Designing a minibinder against a bacterial HicB family antitoxin

A tyrosine on one of the target's strands, with glutamates nearby, marked one end of the binding site. The other end lay on a helix bearing cysteines and a second tyrosine. The target was a bacterial type II toxin-antitoxin system HicB family antitoxin, possibly a single domain of it, and the binder was a 79-residue minibinder. All structures and effects described here came from a predictive model, not from measurement, and real binding may differ.

Target sequence: MSRFKVIIREEPEGGYTACVPSLDGCISYGETIEEVRMMIKDAIECYKKCLKEHGDSSCDDSNCYVEEISVNDE

Starting binder sequence: SVRLRLKRRAKSGVLVLKSLIDSGVDAYGIMFDIMSINRDISRALERGGEARALREAKRRLRRIAEEYAPEFLAQIDAQ

The predicted pose of the binder on its target:
Amino acid sequence: MSRFKVIIREEPEGGYTACVPSLDGCISYGETIEEVRMMIKDAIECYKKCLKEHGDSSCDDSNCYVEEISVNDE
Amino acid sequence: SVRLRLKRRAKSGVLVLKSLIDSGVDAYGIMFDIMSINRDISRALERGGEARALREAKRRLRRIAEEYAPEFLAQIDAQ
């Protein structure tokens, strides 16, 4: 089972975008958090299938970590 | 809004790709084209230039649909 890190952003005009930093261009949209989760999962699966069928193994994000780091806004 | 229309194009690209894969189409090159389109959409949403990015995304998605997935043309043209 492959694992990917996903960044979901709530948009100021409403709705959500999702991206997968380790898959450049793997991006989707949903009007709700549940929809965008479903859409980005579908996108990841499609991209992986195409890559695998052409012998292009993709690394996944099993060894990646996400950190939240605070910085001064001034 | 242009930002919402851009996001809808990113979603449409994934739907087109999924449809082609489900139909047994060899979508390897098409995948890279859609990834490129969606990367440009993401950059425009972050950095501006949304109107130009929308015109280009629509044009590029339409070209893919014309050749490989004509059932998506009405959706692409409507939005």
């Amino acid at each position: 089972m492959s694992r990917f890190k996903v960044i979901i952003r709530e948009e100021p005009e409403g709705g959500y975008t999702a991206c997968v930093p380790s898959l450049d261009g793997c991006i989707s949209y949903g009007e709700t958090i549940e929809e965008v989760r479903m859409m980005i999962k579908d996108a990841i699966e499609c991209y992986k299938k195409c890559l695998k069928e052409h012998g292009d193994s993709s690394c996944d994000d099993s060894n990646c970590y996400v950190e939240e780091i605070s910085v001064n806004d001034e | 809004s242009v930002r919402l229309r851009l996001k809808r194009r990113a979603k449409s690209g994934v739907l087109v790709l999924k449809s082609l894969i489900d139909s047994g189409v060899d979508a390897y090159g098409i995948m890279f084209d859609i990834m490129s389109i969606n990367r440009d959409i993401s950059r425009a949403l972050e950095r501006g230039g949304e109107a130009r990015a929308l015109r280009e995304a629509k044009r590029r998605l339409r070209r893919i649909a014309e050749e490989y997935a004509p059932e998506f043309l009405a959706q692409i043209d409507a939005q």

In the starting design, the binder's first helix ran from the target's Glu11 and Tyr29 past Met39 to Cys46. Its second helix met the target's Asp24, Ile27, Tyr47, Cys50 and His54. Each step made one or more substitutions in the parent sequence, meaning the best binder up to that point, and was compared with it.

Step 1 combined Leu4→Ile, Lys7→Leu and Tyr28→Ser, and the predicted verdict was stabilizing for binding. On the first helix, Ile4 kept the contact with target Tyr29 and also reached Glu11 and Glu13. Leu7 lay against the target's Glu11, Thr17 and Tyr29, as the lysine had, but gave up a salt bridge to Glu13 and a hydrogen bond to the Gly14 backbone. On the second helix, Ser28 lost the tyrosine's contacts with target Leu51, His54 and Asp56 and only grazed Glu53. The binder's Arg8 and Ala10 newly met target Tyr29 and Ile27, respectively. Better nonpolar coverage of the strands may have helped, though no single substitution could be credited. All three were carried forward.

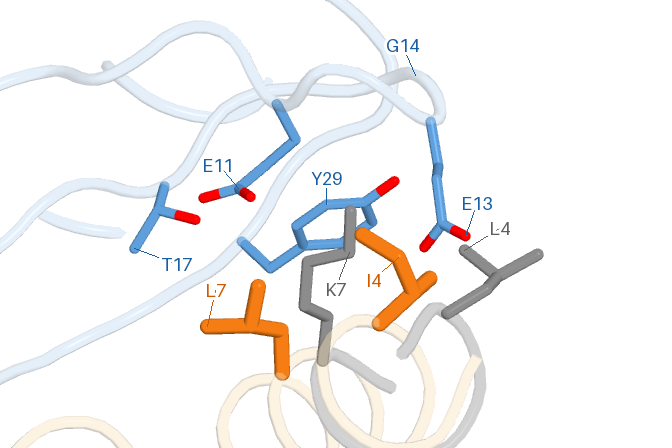
Lys7→Leu and Leu4→Ile beside target Glu11, Glu13, Thr17 and Tyr29, with old side chains in gray, new ones in orange and target residues in blue. Dashes in these pictures mark polar contacts in a single prediction; a bond that most other predictions lack is treated as absent in the text.

In step 2, Arg43→Asn on the second helix moved predicted binding essentially nowhere. The arginine had formed a salt bridge with Asp24 in a target loop, whereas the shorter, neutral asparagine made no lasting contact. The binder's Arg39 also paired with Asp24, which may have made this bridge dispensable. The parent sequence was unchanged.

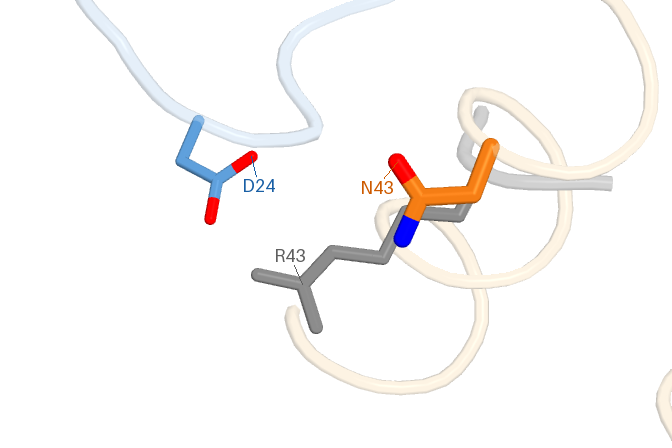
Arg43→Asn near target Asp24.

Step 3 tried Phe32→Ser, with no appreciable effect on affinity expected. The ring had rested against His54 at the end of the target's helix, and serine hardly reached it. This peripheral contact seemed to contribute little, and Phe32 stayed.

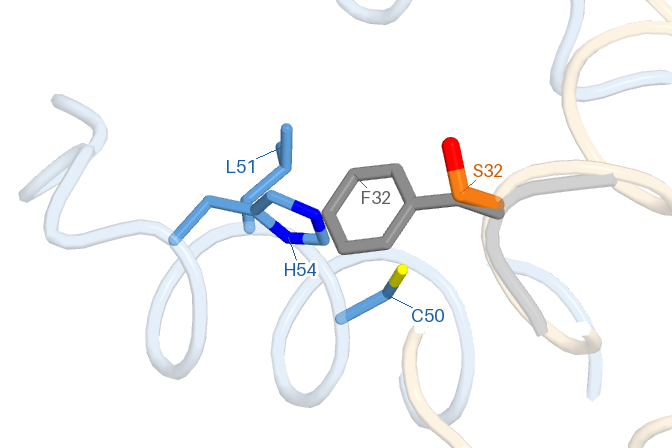
Phe32→Ser with target Cys50, Leu51 and His54.

Under Arg39→Tyr in step 4, modelled binding was about the same. The tyrosine lay against target Asp24 and Gly25 but could not replace the arginine's salt bridge, and the bridge from binder Arg43 disappeared too. Either the ring's packing compensated or charge pairing with this loop was worth little. The substitution was not kept.

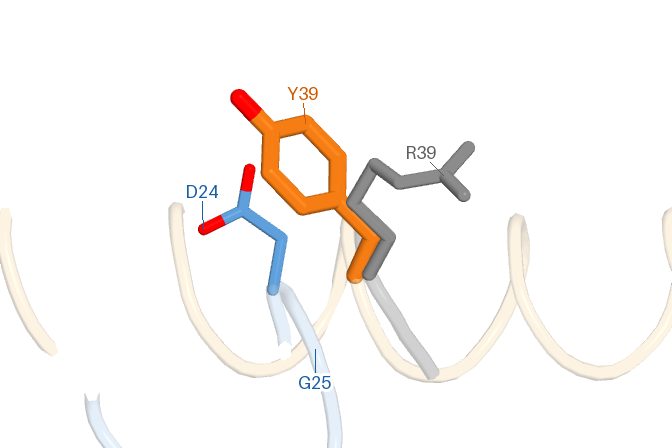
Arg39→Tyr beside target Asp24 and Gly25.

Taken alone, Ile41→Gln in step 5 was predicted to bind less tightly than the parent sequence. The isoleucine, on the second helix, had packed against Ile27 on a target strand, and glutamine held no stable contact. Binder Asp26 also came near the like-charged target Glu53. A polar amide was probably a poor partner for the hydrocarbon side chain of Ile27, and Ile41 remained.

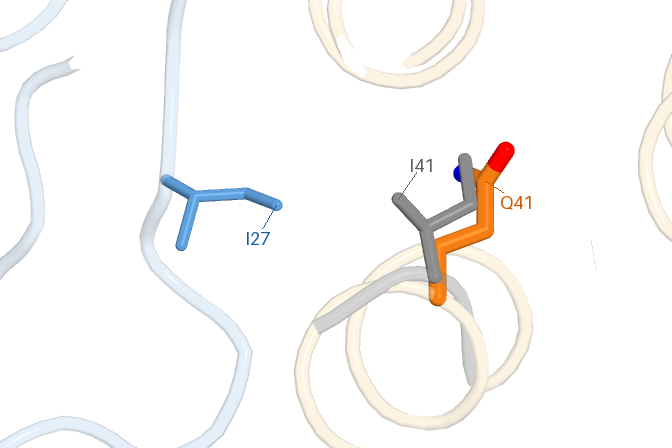
Ile41→Gln near target Ile27.

The change in step 6 was Met35→Ile, and its computed verdict was neutral. Methionine had touched the target's Tyr47, Cys50 and Leu51. The shorter isoleucine kept Tyr47 and Cys50 but lost Leu51, while binder Arg39 gained a hydrogen bond to the target's Asp24 backbone. Another aliphatic side chain of similar volume apparently sufficed, but the parent sequence was retained.

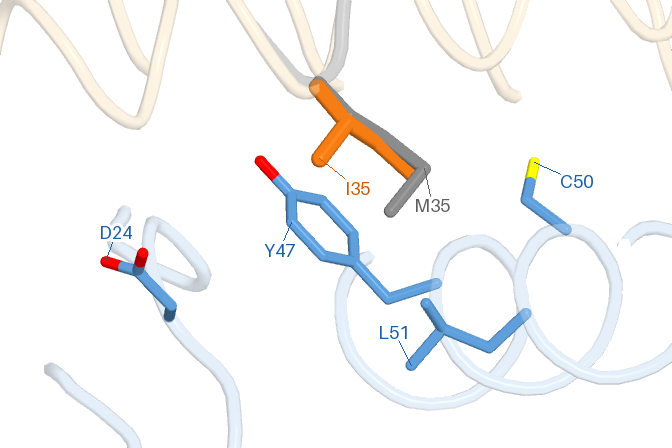
Met35→Ile with target Asp24, Tyr47, Cys50 and Leu51.

In step 7, Met31→Ala pushed predicted binding sharply downward. Met31 had reached from the second helix to target Cys50, and with alanine there the model could not place the binder reliably. Cutting the side chain to a methyl group plausibly left a gap in the nonpolar packing, although one lost contact did not fully explain so large a drop. Met31 was kept.

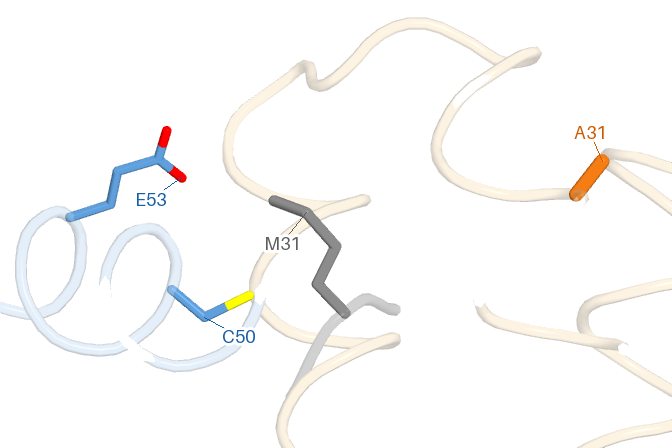
Met31→Ala, laid onto the earlier design's pose, near target Cys50 and Glu53.

Step 8 brought together Leu7→Ile, Ala10→Gln and Ser42→Thr, and the expected effect on affinity was detrimental. Ile7 still met target Glu11 and Tyr29 but no longer Thr17. Gln10 touched target Ile27 as alanine had, while Thr42 scarcely kept the serine's contact with it. Binder Arg3 traded its salt bridge with target Glu11 for one with Glu13, and binder Ile21 regained a contact with target Cys50 lost in step 1. The altered shapes may have fitted the strands less closely, but their effects could not be separated. None was adopted.

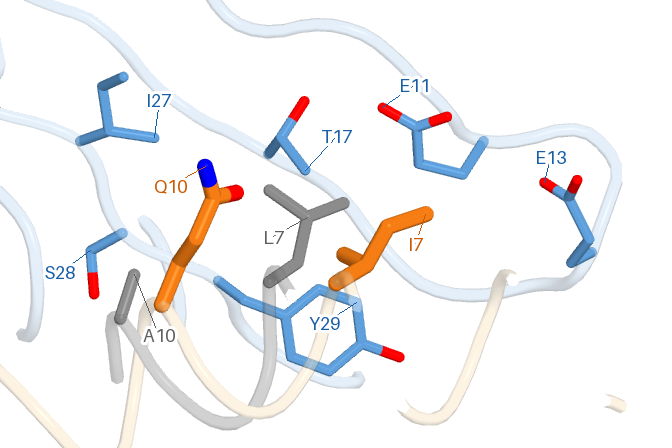
Leu7→Ile and Ala10→Gln with target Glu11, Thr17, Ile27 and Tyr29.

Under Leu7→Phe, Met35→Lys and Ile41→Gln in step 9, predicted binding was far worse. No dependable bound arrangement emerged, so the new contacts were unknown. The old residues had covered the target's Glu11, Thr17 and Tyr29 (Leu7), Tyr47, Cys50 and Leu51 (Met35), and Ile27 (Ile41). Gln41 had already been unfavorable alone, and a charge facing the nonpolar patch or a bulkier ring over the strands could have added to the loss. The variant was dropped.

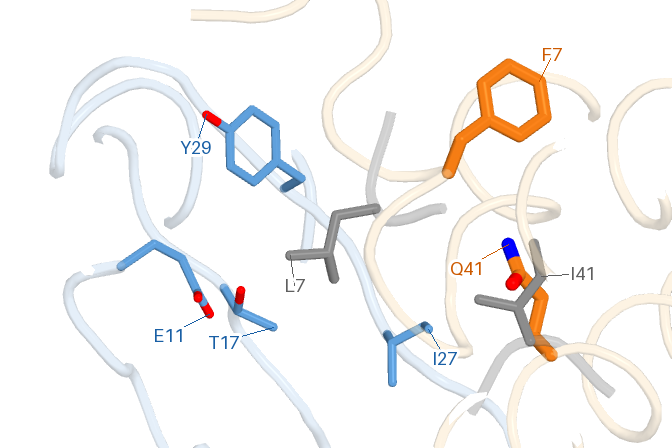
Leu7→Phe and Ile41→Gln, laid onto the earlier design's pose, with target Glu11, Thr17, Ile27 and Tyr29.

On its own, Ile41→Arg in step 10 was expected to bind much less tightly than the parent sequence. In place of the isoleucine's packing on target Ile27, the model gave no trustworthy placement of the binder. Together with the glutamine result, this suggested that the position needed a nonpolar side chain, with a long charged one tolerated least. Ile41 again stayed.

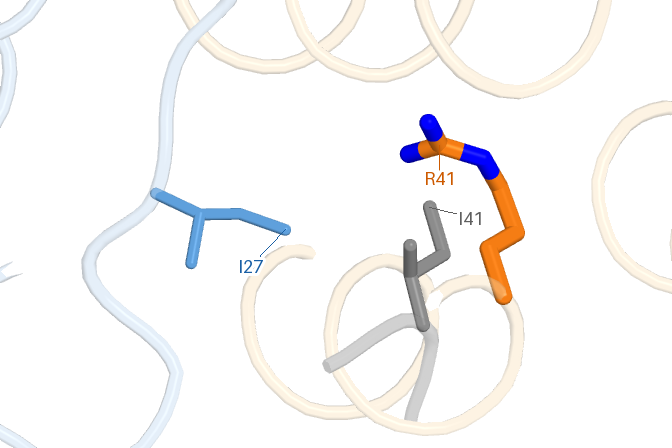
Ile41→Arg near target Ile27.

Step 11 made Leu17→Ile, Lys18→His and Arg43→Phe, and the modelled verdict was strongly destabilizing for binding. On the first helix, Ile17 kept target Cys46 but lost Tyr47. His18 only brushed target Asp42, where lysine had lain along both Asp42 and Cys46. Phe43 lost the bridge to target Asp24, and binder Ile21 left Cys46. Since that bridge had been expendable in step 2, weaker packing on the target's helix was the likelier cause, though this was not isolated. The parent sequence stood.

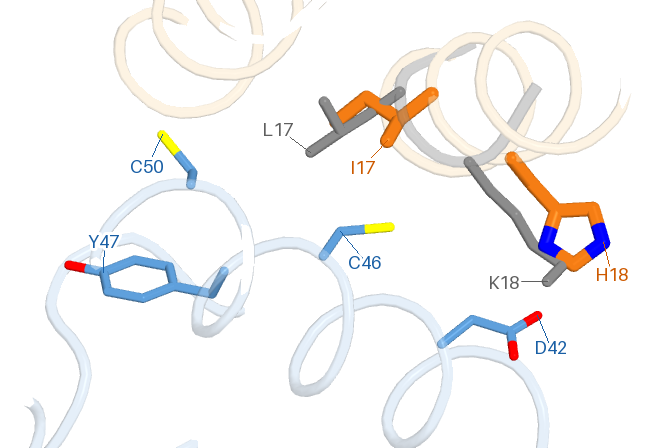
Leu17→Ile and Lys18→His with target Asp42, Cys46, Tyr47 and Cys50.

In step 12, Ile30→Ala on the second helix pushed computed binding upward. Neither side chain made a persistent contact with the target, so direct contacts did not explain the gain. Binder Ile21 did return to target Cys50, and alanine, which is small and favors helices, may have let the binder's helices settle differently. This variant became the parent sequence.

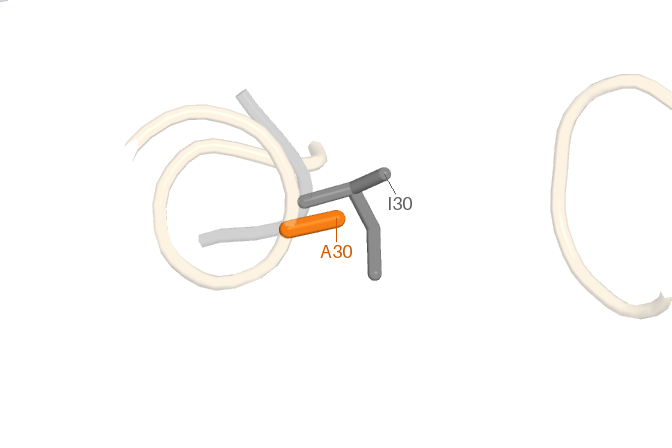
Ile30→Ala, with no target residue close enough to be drawn.

Step 13 combined Lys11→Tyr, Val14→Asp and Arg43→Lys, with a severely detrimental predicted effect on affinity. Tyr11 kept the contacts with target Tyr29 and Met39 but exchanged a salt bridge with Glu35 for a hydrogen bond. Val14 had sat on the target's Met39 and Ala43, whereas Asp14 left Ala43 and hydrogen-bonded to the target's Ser28. Lys43 hardly reached target Asp24. The binder's Ile4, Leu17 and Lys18 also lost packing. Placing a carboxylate against a nonpolar surface was a plausible main cost, but it was not tested alone. The substitutions were discarded.

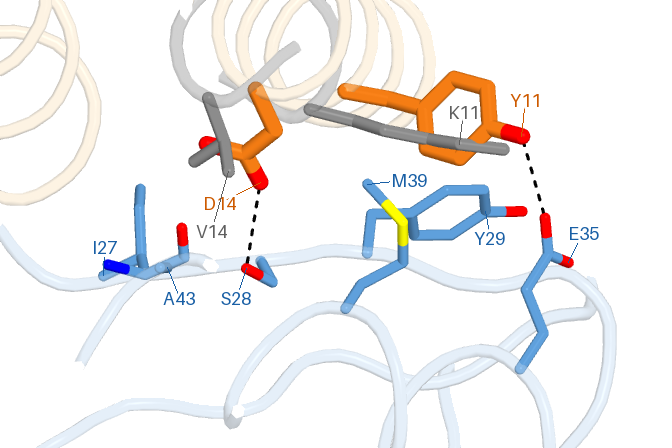
Lys11→Tyr and Val14→Asp with target Ser28, Tyr29, Glu35, Met39 and Ala43.

Under Met35→Trp in step 14, binding was expected to be worse. The indole touched target Tyr47 and Leu51 and hydrogen-bonded to the Asp24 backbone, but it lost Cys50. The binder's Ile21 and Met31 came away from Cys50 as well. Given that isoleucine had been tolerated here, the large, rigid ring probably held its neighbors off the target's helix. Met35 was retained.

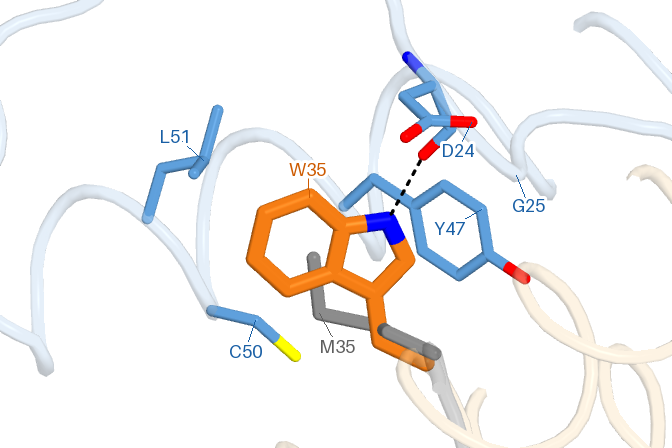
Met35→Trp with target Asp24, Tyr47, Cys50 and Leu51.

Taken by itself, Arg43→Glu in step 15 was predicted to bind about as tightly as the parent sequence. The salt bridge to target Asp24 went, and glutamate made no regular contact. That even a charge reversal was tolerated suggested the side chain could simply face solvent. Arg43 stayed.

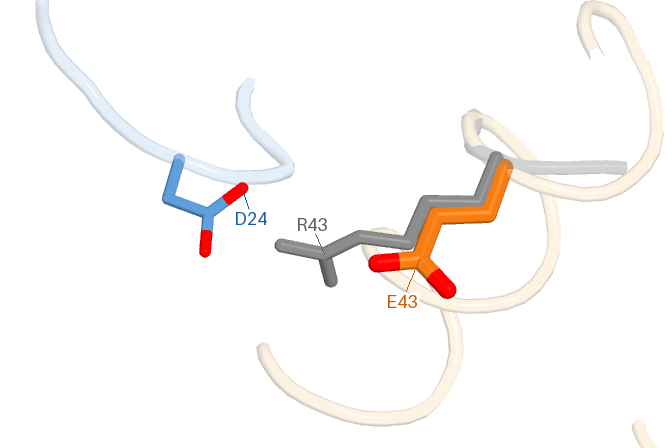
Arg43→Glu near target Asp24.

The changes in step 16 were Leu7→Met, Leu17→Arg and Arg39→Pro, and the predicted verdict was heavily destabilizing for binding. Met7 kept target Thr17 and Tyr29 and traded Glu11 for Ile27. Arg17 held target Cys46 but lost Tyr47, and Pro39 touched target Gly25 instead of pairing with Asp24. Binder Asn38 gained a hydrogen bond to the target's Ile27 backbone, while binder Ile21 and Met35 lost target Cys50 and Leu51, respectively. A charge in the nonpolar patch and a proline within a helix were both possible causes. None was carried forward.

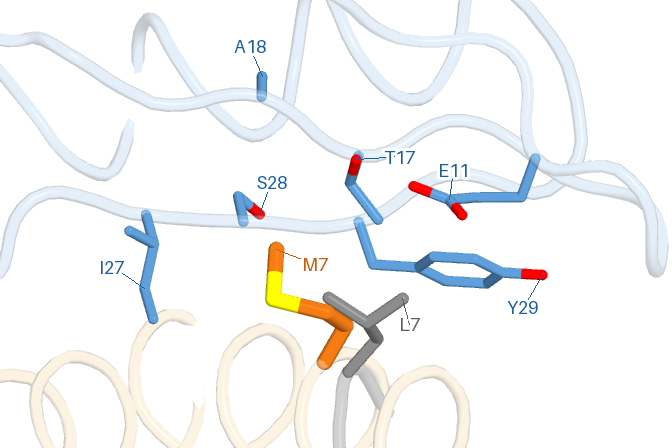
Leu7→Met with target Glu11, Thr17, Ile27 and Tyr29.

In step 17, Ile4→Arg left modelled binding basically where it was. Isoleucine had packed against the target's Glu11, Glu13 and Tyr29. Arginine instead formed hydrogen bonds to Tyr29 and the Glu13 backbone, and a salt bridge with target Glu31. At this acidic edge, polar contacts seemed to be a fair exchange for packing, and the parent sequence was unchanged.

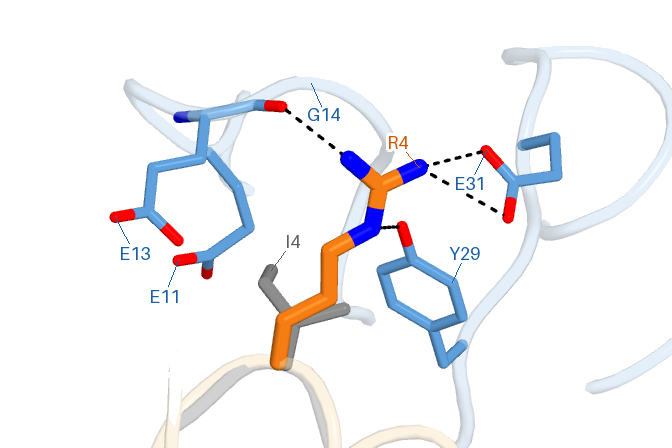
Ile4→Arg with target Glu11, Glu13, Tyr29 and Glu31.

The best design overall was the one from step 12, carrying Leu4→Ile, Lys7→Leu, Tyr28→Ser and Ile30→Ala. It was predicted to bind far better than the starting design, with a confidently modelled interface.

Final binder sequence: SVRIRLLRRAKSGVLVLKSLIDSGVDASGAMFDIMSINRDISRALERGGEARALREAKRRLRRIAEEYAPEFLAQIDAQ

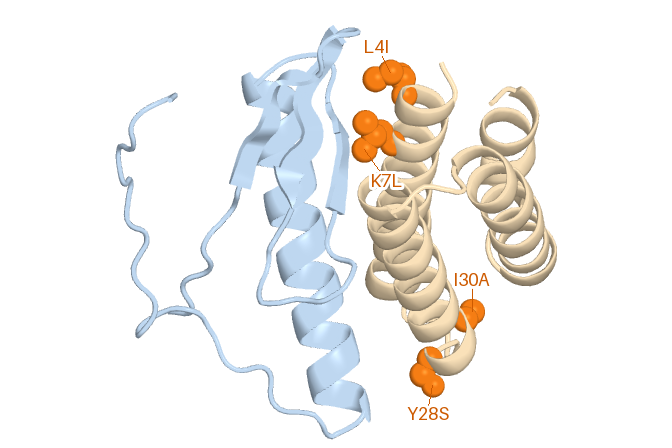
The final complex, with the target in pale blue, the binder in pale orange and side chains that differ from the start as orange spheres.

The predictions favored a binder that covered the target's Ile27, Met39, Ala43, Cys46, Tyr47 and Cys50 with well-fitting nonpolar side chains. The clearest evidence was for binder Met31, which needed more than a methyl group against Cys50, and for a hydrophobic residue at position 41, although Ile41's contact with Ile27 was not evident in the final model. Position 35 suited a medium aliphatic residue, methionine or isoleucine, and position 30 did better with alanine than with isoleucine. On the first helix, Leu7 over target Tyr29, Val14 on Met39, Leu17 on Tyr47, and Lys11 and Lys18 beside Glu35 and Asp42 appeared worth keeping, though they were only changed in combinations.

The edges were more permissive: binder positions 4, 32, 39 and 43 accepted quite different side chains, and the salt bridges to target Asp24 seemed optional. The predictions argued against polar or charged residues at binder position 41, truncation at 31 and tryptophan at 35, and, less certainly, against charges at 14, 17 or 35 and proline in the second helix.